Engineer: The target is a zinc ribbon domain-containing protein from Hymenobacter.

Target sequence: MGAKHVCFACRKAVNVPDGATDPLRCTNCTAELVVLPNRFRPPKQREEDQWATARYLVEHGYCYEHLAPNQFPGWATTKYGNYVQYPVNLWEGKEFVEQYGAFTSRRR

Starting binder sequence: SPAETKMQLYNIQAILRNYGHNGYDIKLLKKAIRELKKVLKVVNPKQKPYVEKALKLSEDAKAGKYKSEEEVYKEIIKNIREAIKQ

Modelled complex:
């Protein structure tokens, strides 16, 4: 599967094959879908704080690509220490952006 | 050295962030306390009060002396961040 298309308003995501036609809109609310990498693991719909966190991070350029720990000193890492562990609640998301700033580009 | 001290403080923040991200794992909190005691011996006078406060709050967290585990975690983190800024 290619990328995930996410509706933050409805708190849902689907896998869409590469080359899907435009425009990509939420079938429930018609909002334009946000494209995230296939590795993004959508929270359960009822997990509003986790969804708000993901929205906040994306709004600041953190689009769920892997992040190297040496660029984010002092933050939590994944199990093997390979990557930064993305914030999982809104307070941590705001702390993350405050400490490290907005990310530069999704194309990184 | 000041650079080594800053690296120790960053390491302590990472331990504490993992503590908060992994359900307030007591093993990680105990590790943070050990590292706080070590760094306290080498911090500069501006860093010292923040590290002392972070250590006291971490000991309180270990002892269950808090109204909210999340609130005490936030206060520990804020003090470590202030120490790093000094």

Analyst: All structures and outcomes here are computed predictions, with no experimental check.

Engineer: The first candidate puts leucine in place of Arg17, on the binder's first helix. The arginine rests against target Trp75, Ala76 and Glu92 and forms salt bridges with Glu92 and Glu95. What is the predicted verdict?

Analyst: Strongly detrimental. Leucine touches only target Trp75, and binder Asn18 loses its contacts with target Ala76 and Thr77. A short hydrocarbon probably cannot replace a long, positive side chain beside these glutamates. The starting design remains the baseline.

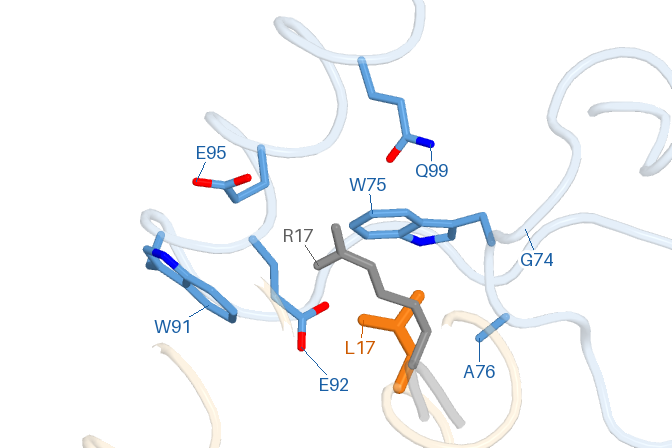
Leucine in place of binder Arg17 near target Trp75, Glu92 and Glu95, with the old side chain gray, the new orange and target residues blue. Throughout, dashed lines are the polar contacts of just the one model drawn; the discussion ignores those that don't recur across predictions.

Engineer: Next come arginine in place of His21 and glutamine in place of Lys74. His21, on helix 1, touches target Trp75, Ala76 and Gln85 and hydrogen-bonds to Glu92. Binder Lys74, on helix 4, lies against target Trp91. Does the pair weaken or strengthen the predicted grip?

Analyst: It strengthens it, and this becomes the baseline. Arg21 keeps target Gln85 and trades the other contacts for a hydrogen bond to the target's Tyr86 backbone, while Gln74 still meets target Trp91. Arginine's reach may help, but the credit cannot be divided between the mutations.

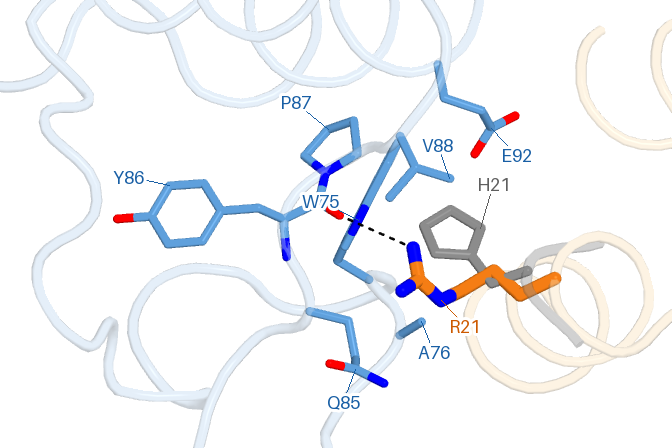
Arginine in place of binder His21, near target Gln85, Tyr86 and Glu92.

Engineer: With isoleucine in place of Gln74, which touches target Trp91, would you expect a stronger or weaker binder?

Analyst: Much weaker, by prediction. Isoleucine still meets Trp91, while binder Arg17 stops packing against target Glu92 and binder Arg21 shifts from target Gln85 to Glu92. New hydrogen bonds also appear, so the contacts do not readily explain the drop.

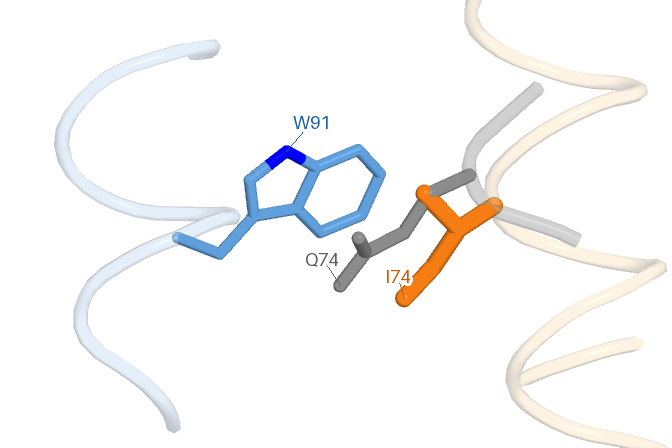
Isoleucine in place of binder Gln74, beside target Trp91.

Engineer: What is the computed verdict on threonine in place of Arg17 with serine in place of Asn18? The arginine spans target Trp75, Ala76, Glu92 and Glu95, and the asparagine touches Ala76.

Analyst: Highly detrimental. Threonine keeps only target Trp75, serine just grazes Ala76, and binder Tyr73 loses its hydrogen bond to target Glu92. Binder Arg21 pairs with Glu92, apparently without compensating. Losing Arg17's salt bridges is a likely cause, though serine may contribute.

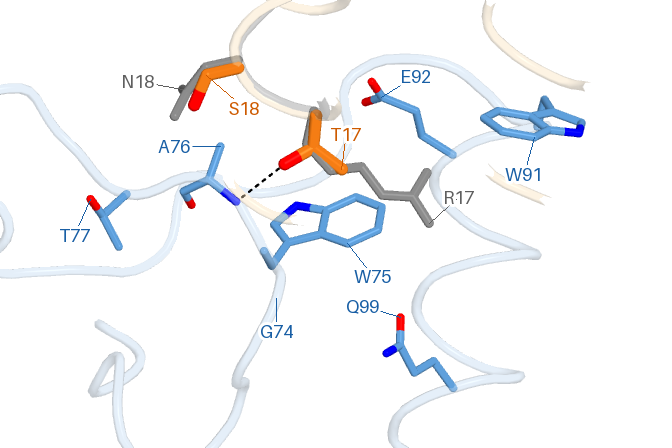
Threonine and serine in place of binder Arg17 and Asn18, near target Trp75, Ala76 and Glu92.

Engineer: Take glutamate in place of Arg17 and asparagine in place of Lys85. The arginine pairs with target Glu92 and Glu95, and the lysine, on helix 4, with target Glu98. Is the modelled grip weakened or strengthened?

Analyst: Greatly weakened, and no reliable bound arrangement emerges. Both mutations remove positive charge facing an acidic surface, and the new glutamate probably adds repulsion.

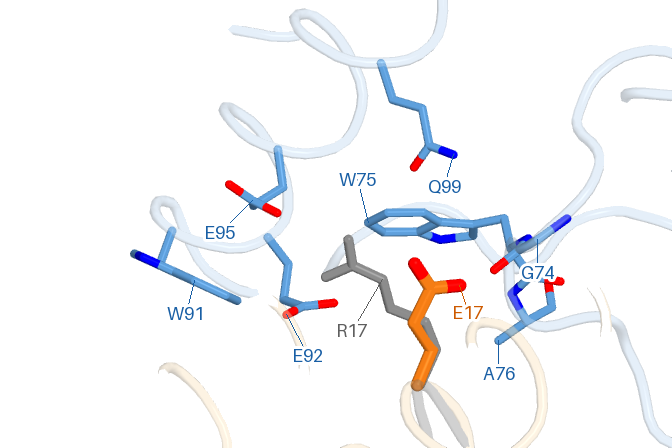
Glutamate in place of binder Arg17, overlaid on the baseline's pose near target Glu92 and Glu95.

Engineer: Suppose we have phenylalanine in place of Tyr10 and methionine in place of Gln74. The tyrosine, on helix 1, lies against target Pro73 and Gly74, and the glutamine against target Trp91. Is the predicted binder stronger or weaker?

Analyst: Far weaker. Both replacements keep those partners, although binder Arg17 no longer packs against target Glu92. The contacts say little about why, and either mutation could be responsible.

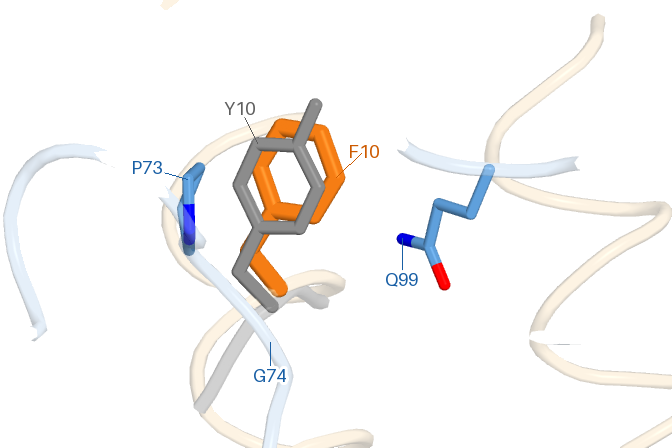
Phenylalanine in place of binder Tyr10, near target Pro73 and Gly74.

Engineer: Binder Ile77, on helix 4, also sits against target Trp91. What is the predicted verdict on phenylalanine in place of Ile77?

Analyst: Severely detrimental. The binder can no longer be placed on the target with confidence. The space beside Trp91 may suit a compact aliphatic side chain better than a rigid ring.

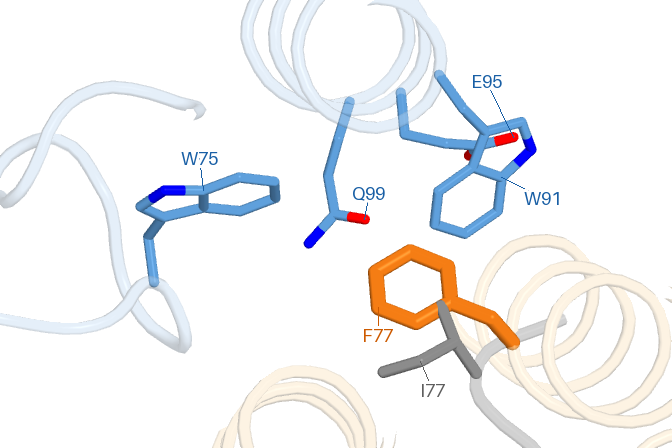
Phenylalanine in place of binder Ile77, with target Trp75, Trp91 and Glu95.

Engineer: Does phenylalanine in place of Arg81 loosen or tighten the predicted grip? This helix 4 arginine forms salt bridges with target Glu95 and Glu98 and touches Gln99.

Analyst: It loosens it considerably. The ring lies against the same target residues but cannot form salt bridges. That suggests this acidic patch needs its charge matched, and merely covering it is not enough.

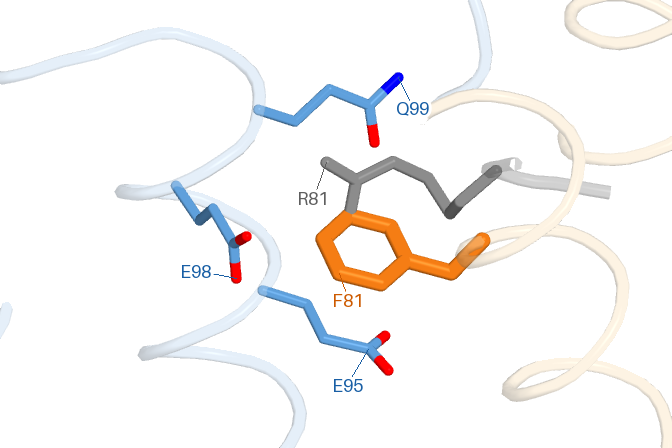
Phenylalanine in place of binder Arg81, near target Glu95, Glu98 and Gln99.

Engineer: On helix 1, binder Ala14 touches target Gly74, and their backbones share a hydrogen bond. With serine in place of Ala14, would you expect stronger or weaker binding?

Analyst: Stronger in the prediction, so Ser14 joins Arg21 and Gln74 in the baseline. Serine preserves the contacts with target Gly74 and adds a hydrogen bond to the target's Trp75 backbone. Its hydroxyl probably satisfies a polar group on the loop while adding little bulk.

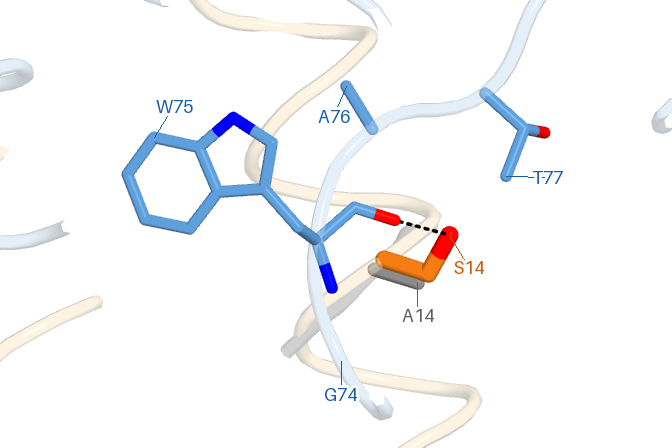
Serine in place of binder Ala14, near target Gly74 and Trp75.

Engineer: What is the modelled verdict on tyrosine in place of Ile77, the isoleucine against target Trp91?

Analyst: Very detrimental. Tyrosine touches target Trp91 and Glu95, but binder Arg17 loses its salt bridge to Glu95, and binder Tyr73 its hydrogen bond to target Glu92. Binder Arg21 gains bonds to target Gln85 and Glu92 without rescuing the candidate. As with phenylalanine, the ring may be too bulky here.

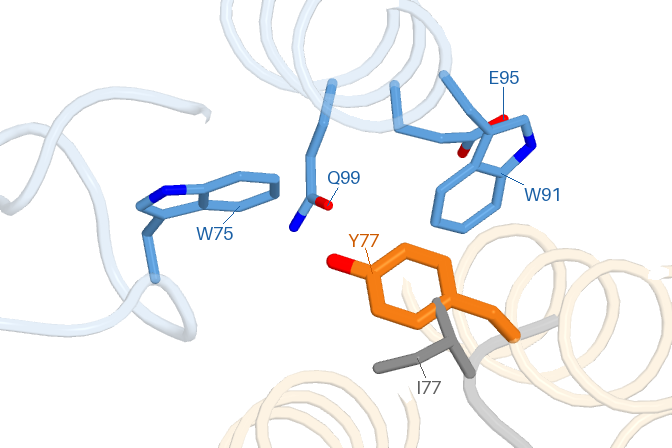
Tyrosine in place of binder Ile77, near target Trp91 and Glu95.

Engineer: Consider alanine in place of Arg17, which still contacts target Trp75, Ala76, Glu92 and Glu95. Does that weaken or strengthen the computed hold?

Analyst: It weakens it sharply, leaving no dependable pose. With nothing else mutated, this suggests the arginine side chain is an anchor, linking the target's loop to its acidic helix.

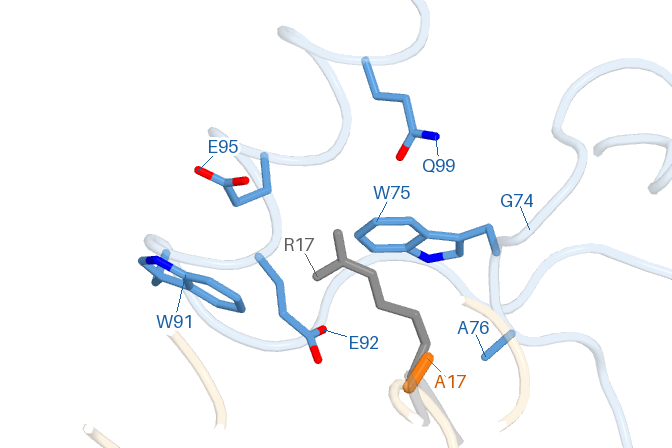
Alanine in place of binder Arg17, with target Trp75, Glu92 and Glu95.

Engineer: Another candidate has leucine in place of Arg17 and isoleucine in place of Leu36. The arginine has those same partners, while Leu36, on binder helix 2, makes no lasting target contact. Is predicted binding stronger or weaker?

Analyst: Weaker. Leu17 retains only target Trp75, and Ile36 has no steady partner on the target. Binder Ser14 loses its hydrogen bond to target Trp75, while binder Arg21 picks up target Glu92. Position 17 is the likelier cause, given its place in the interface.

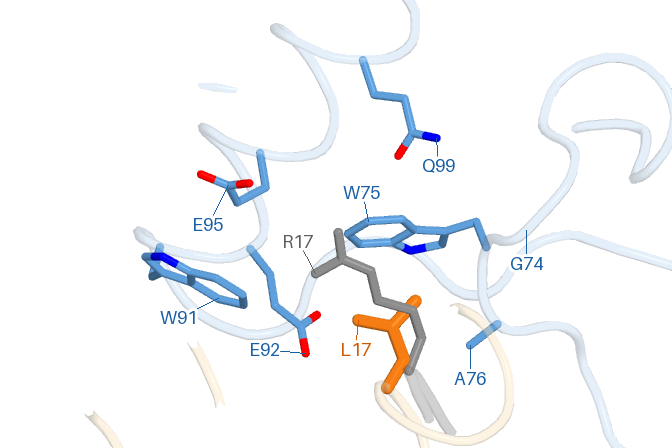
Leucine in place of binder Arg17, near target Gly74, Trp75 and Glu92.

Engineer: And the predicted verdict on histidine in place of Arg17, the link between target Trp75 and the glutamates at 92 and 95?

Analyst: Strongly detrimental. Histidine touches target Trp75 and hydrogen-bonds to the Gly74 backbone, but makes no salt bridges. Binder Ser14 and Tyr73 also lose hydrogen bonds. Being shorter and mostly uncharged, histidine probably cannot serve the glutamates as arginine does.

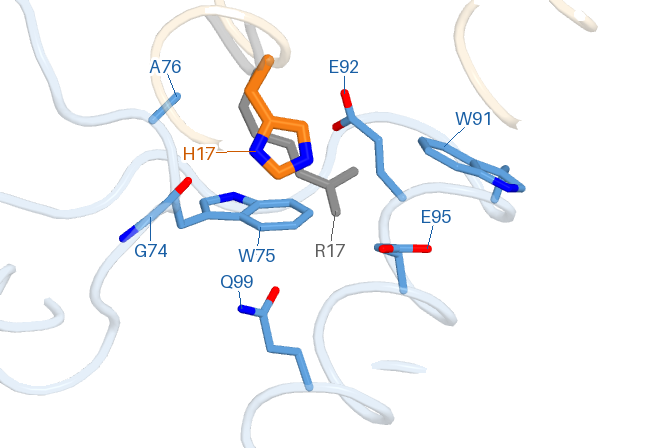
Histidine in place of binder Arg17, near target Gly74, Trp75 and Glu92.

Engineer: Now take glutamate in place of Lys31 with tyrosine in place of Ile77. The lysine, on helix 2, has no persistent target contact, and the isoleucine meets target Trp91. Do they weaken or strengthen the expected grip?

Analyst: They weaken it greatly. Glu31 finds no stable target partner. Tyrosine again extends to target Glu95, and binder Arg17 again loses its salt bridge there. Tyrosine alone is predicted to do great harm, so this reveals little about position 31.

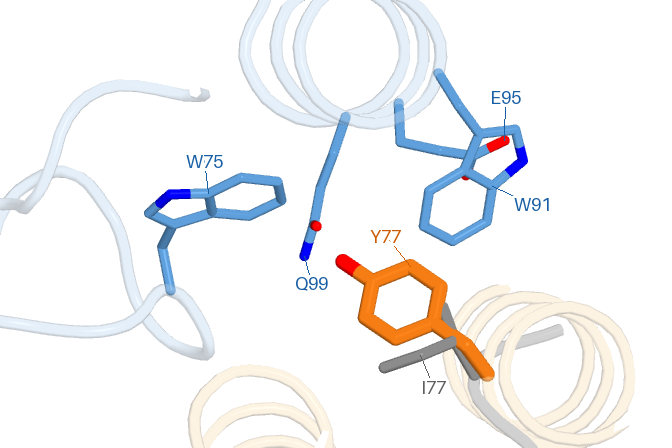
Tyrosine in place of binder Ile77, with target Trp75, Trp91 and Glu95.

Engineer: Binder Gln13, on helix 1, touches target Gly74 and hydrogen-bonds to target Gln99. With glutamate in place of Gln13, would you call the modelled binder stronger or weaker?

Analyst: Much weaker. Glutamate keeps the Gly74 contact but loses the bond to Gln99, and binder Arg17 loses its salt bridge with target Glu92. Although similar in shape, glutamate lacks the amide's hydrogen bond donor, and its charge may disturb the neighbouring arginine.

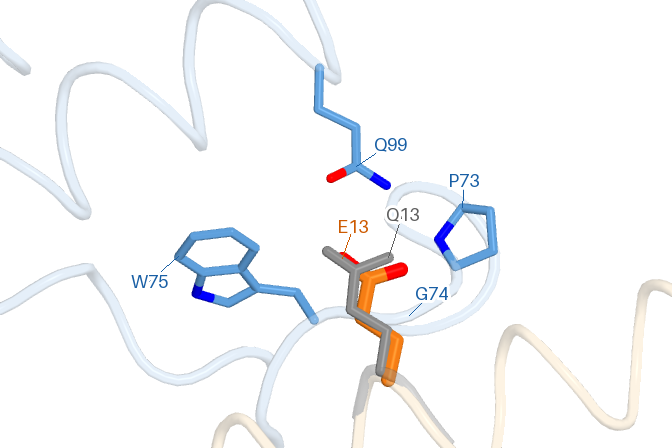
Glutamate in place of binder Gln13, near target Gly74 and Gln99.

Engineer: What is the computed verdict on leucine in place of Arg17 alone, on the present baseline? The arginine's target partners remain Trp75, Ala76, Glu92 and Glu95.

Analyst: Detrimental. Leucine keeps just Trp75, and binder Ser14 loses its hydrogen bond to that residue, so the harm needs no mutation at position 36. The penalty is milder than in the starting design. Binder Arg21 may soften it by pairing with target Glu92, although that pairing does not spare the threonine or histidine candidates.

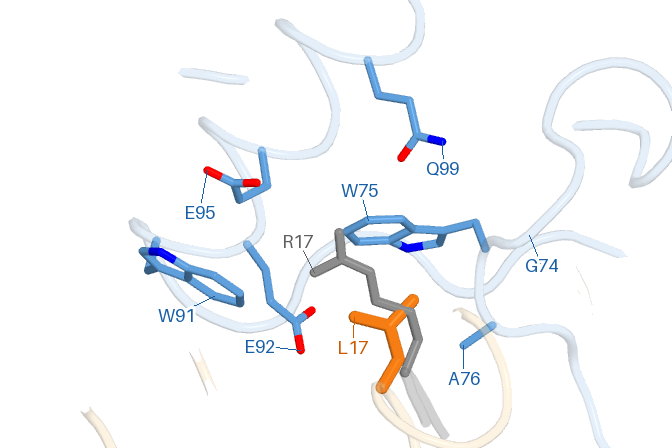
Leucine in place of binder Arg17, with target Trp75, Ala76 and Glu95.

Engineer: Next are tryptophan in place of Arg21 and tyrosine in place of Gln74. The arginine touches target Gln85 and bonds to the Tyr86 backbone, while the glutamine rests on target Trp91. Does the predicted grip loosen or tighten?

Analyst: It loosens drastically, and the binder's placement becomes uncertain. Either ring could crowd the interface, and tryptophan may fail to reproduce the backbone bond, but their effects cannot be separated.

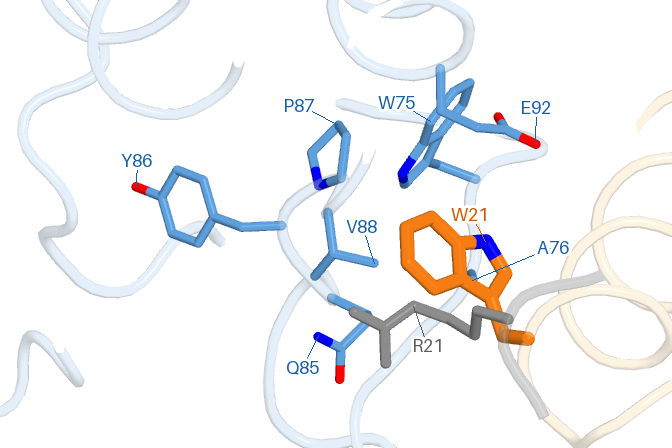
Tryptophan in place of binder Arg21, with target Gln85, Tyr86 and Val88.

Engineer: With lysine in place of Arg21, at that same contact with target Gln85 and Tyr86, would you expect a stronger or weaker binder?

Analyst: Weaker, as modelled. Lysine keeps both the packing against Gln85 and the bond to the Tyr86 backbone, so the contacts do not explain the loss. Arginine's broad, flat guanidinium group may simply fit better.

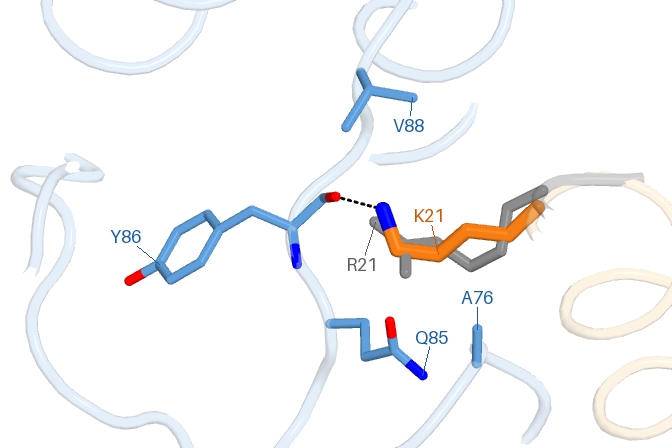
Lysine in place of binder Arg21, near target Gln85 and Tyr86.

Engineer: What is the predicted verdict on phenylalanine in place of Tyr10 with glycine in place of Gln74? The tyrosine covers target Pro73 and Gly74, and the glutamine meets target Trp91.

Analyst: Heavily detrimental. Phenylalanine keeps the loop contacts, but glycine hardly reaches Trp91, and binder Arg17 stops packing against target Glu92. Glycine may also destabilize helix 4. Phenylalanine at position 10 never appears alone, so its share is unknown.

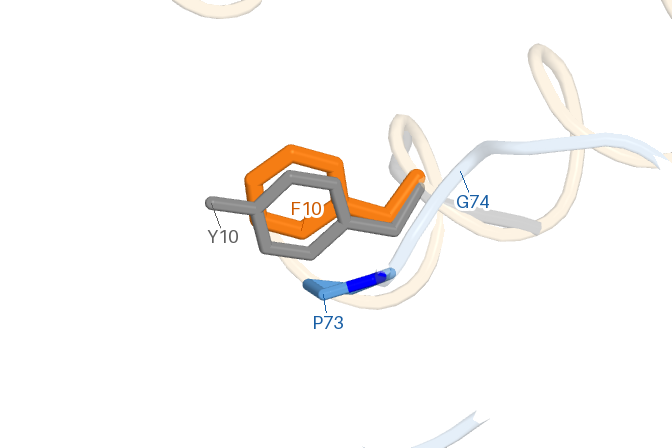
Phenylalanine in place of binder Tyr10, beside target Pro73 and Gly74.

Engineer: Which design is best overall?

Analyst: The one with serine in place of Ala14, arginine in place of His21 and glutamine in place of Lys74. It is predicted to bind better than the starting design, with a confidently modelled interface.

Final sequence: SPAETKMQLYNIQSILRNYGRNGYDIKLLKKAIRELKKVLKVVNPKQKPYVEKALKLSEDAKAGKYKSEEEVYQEIIKNIREAIKQ

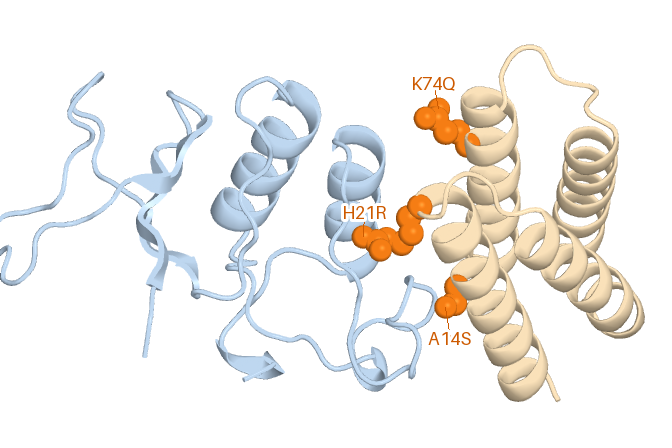
The final complex, with the target pale blue, the binder pale orange and side chains that differ from the start as orange spheres.

Engineer: What does this target want from a binder?

Analyst: The predictions favor positive charge facing the target's acidic helix. Binder Arg17 pairs with target Glu92 and Glu95 while lying against Trp75, and every candidate that replaces it fares worse. Binder Arg81 serves target Glu95 and Glu98.

Along the target's loops, they favor hydrogen bonds to the backbone, from a small serine at binder position 14 and from arginine, in preference to lysine, at 21. Binder position 13 suits a neutral amide that bonds to target Gln99. Against target Trp91, the favored binder residues are a compact isoleucine at 77 and glutamine at 74. Binder Tyr10, Asn18 and Tyr73 complete the interface, though their individual importance is unresolved.

The predictions argue against acidic residues at binder positions 13 and 17, aromatic rings at 77 and 81, and isoleucine at 74. Above all, they favor keeping the arginines' salt bridges over trading them for hydrophobic contact.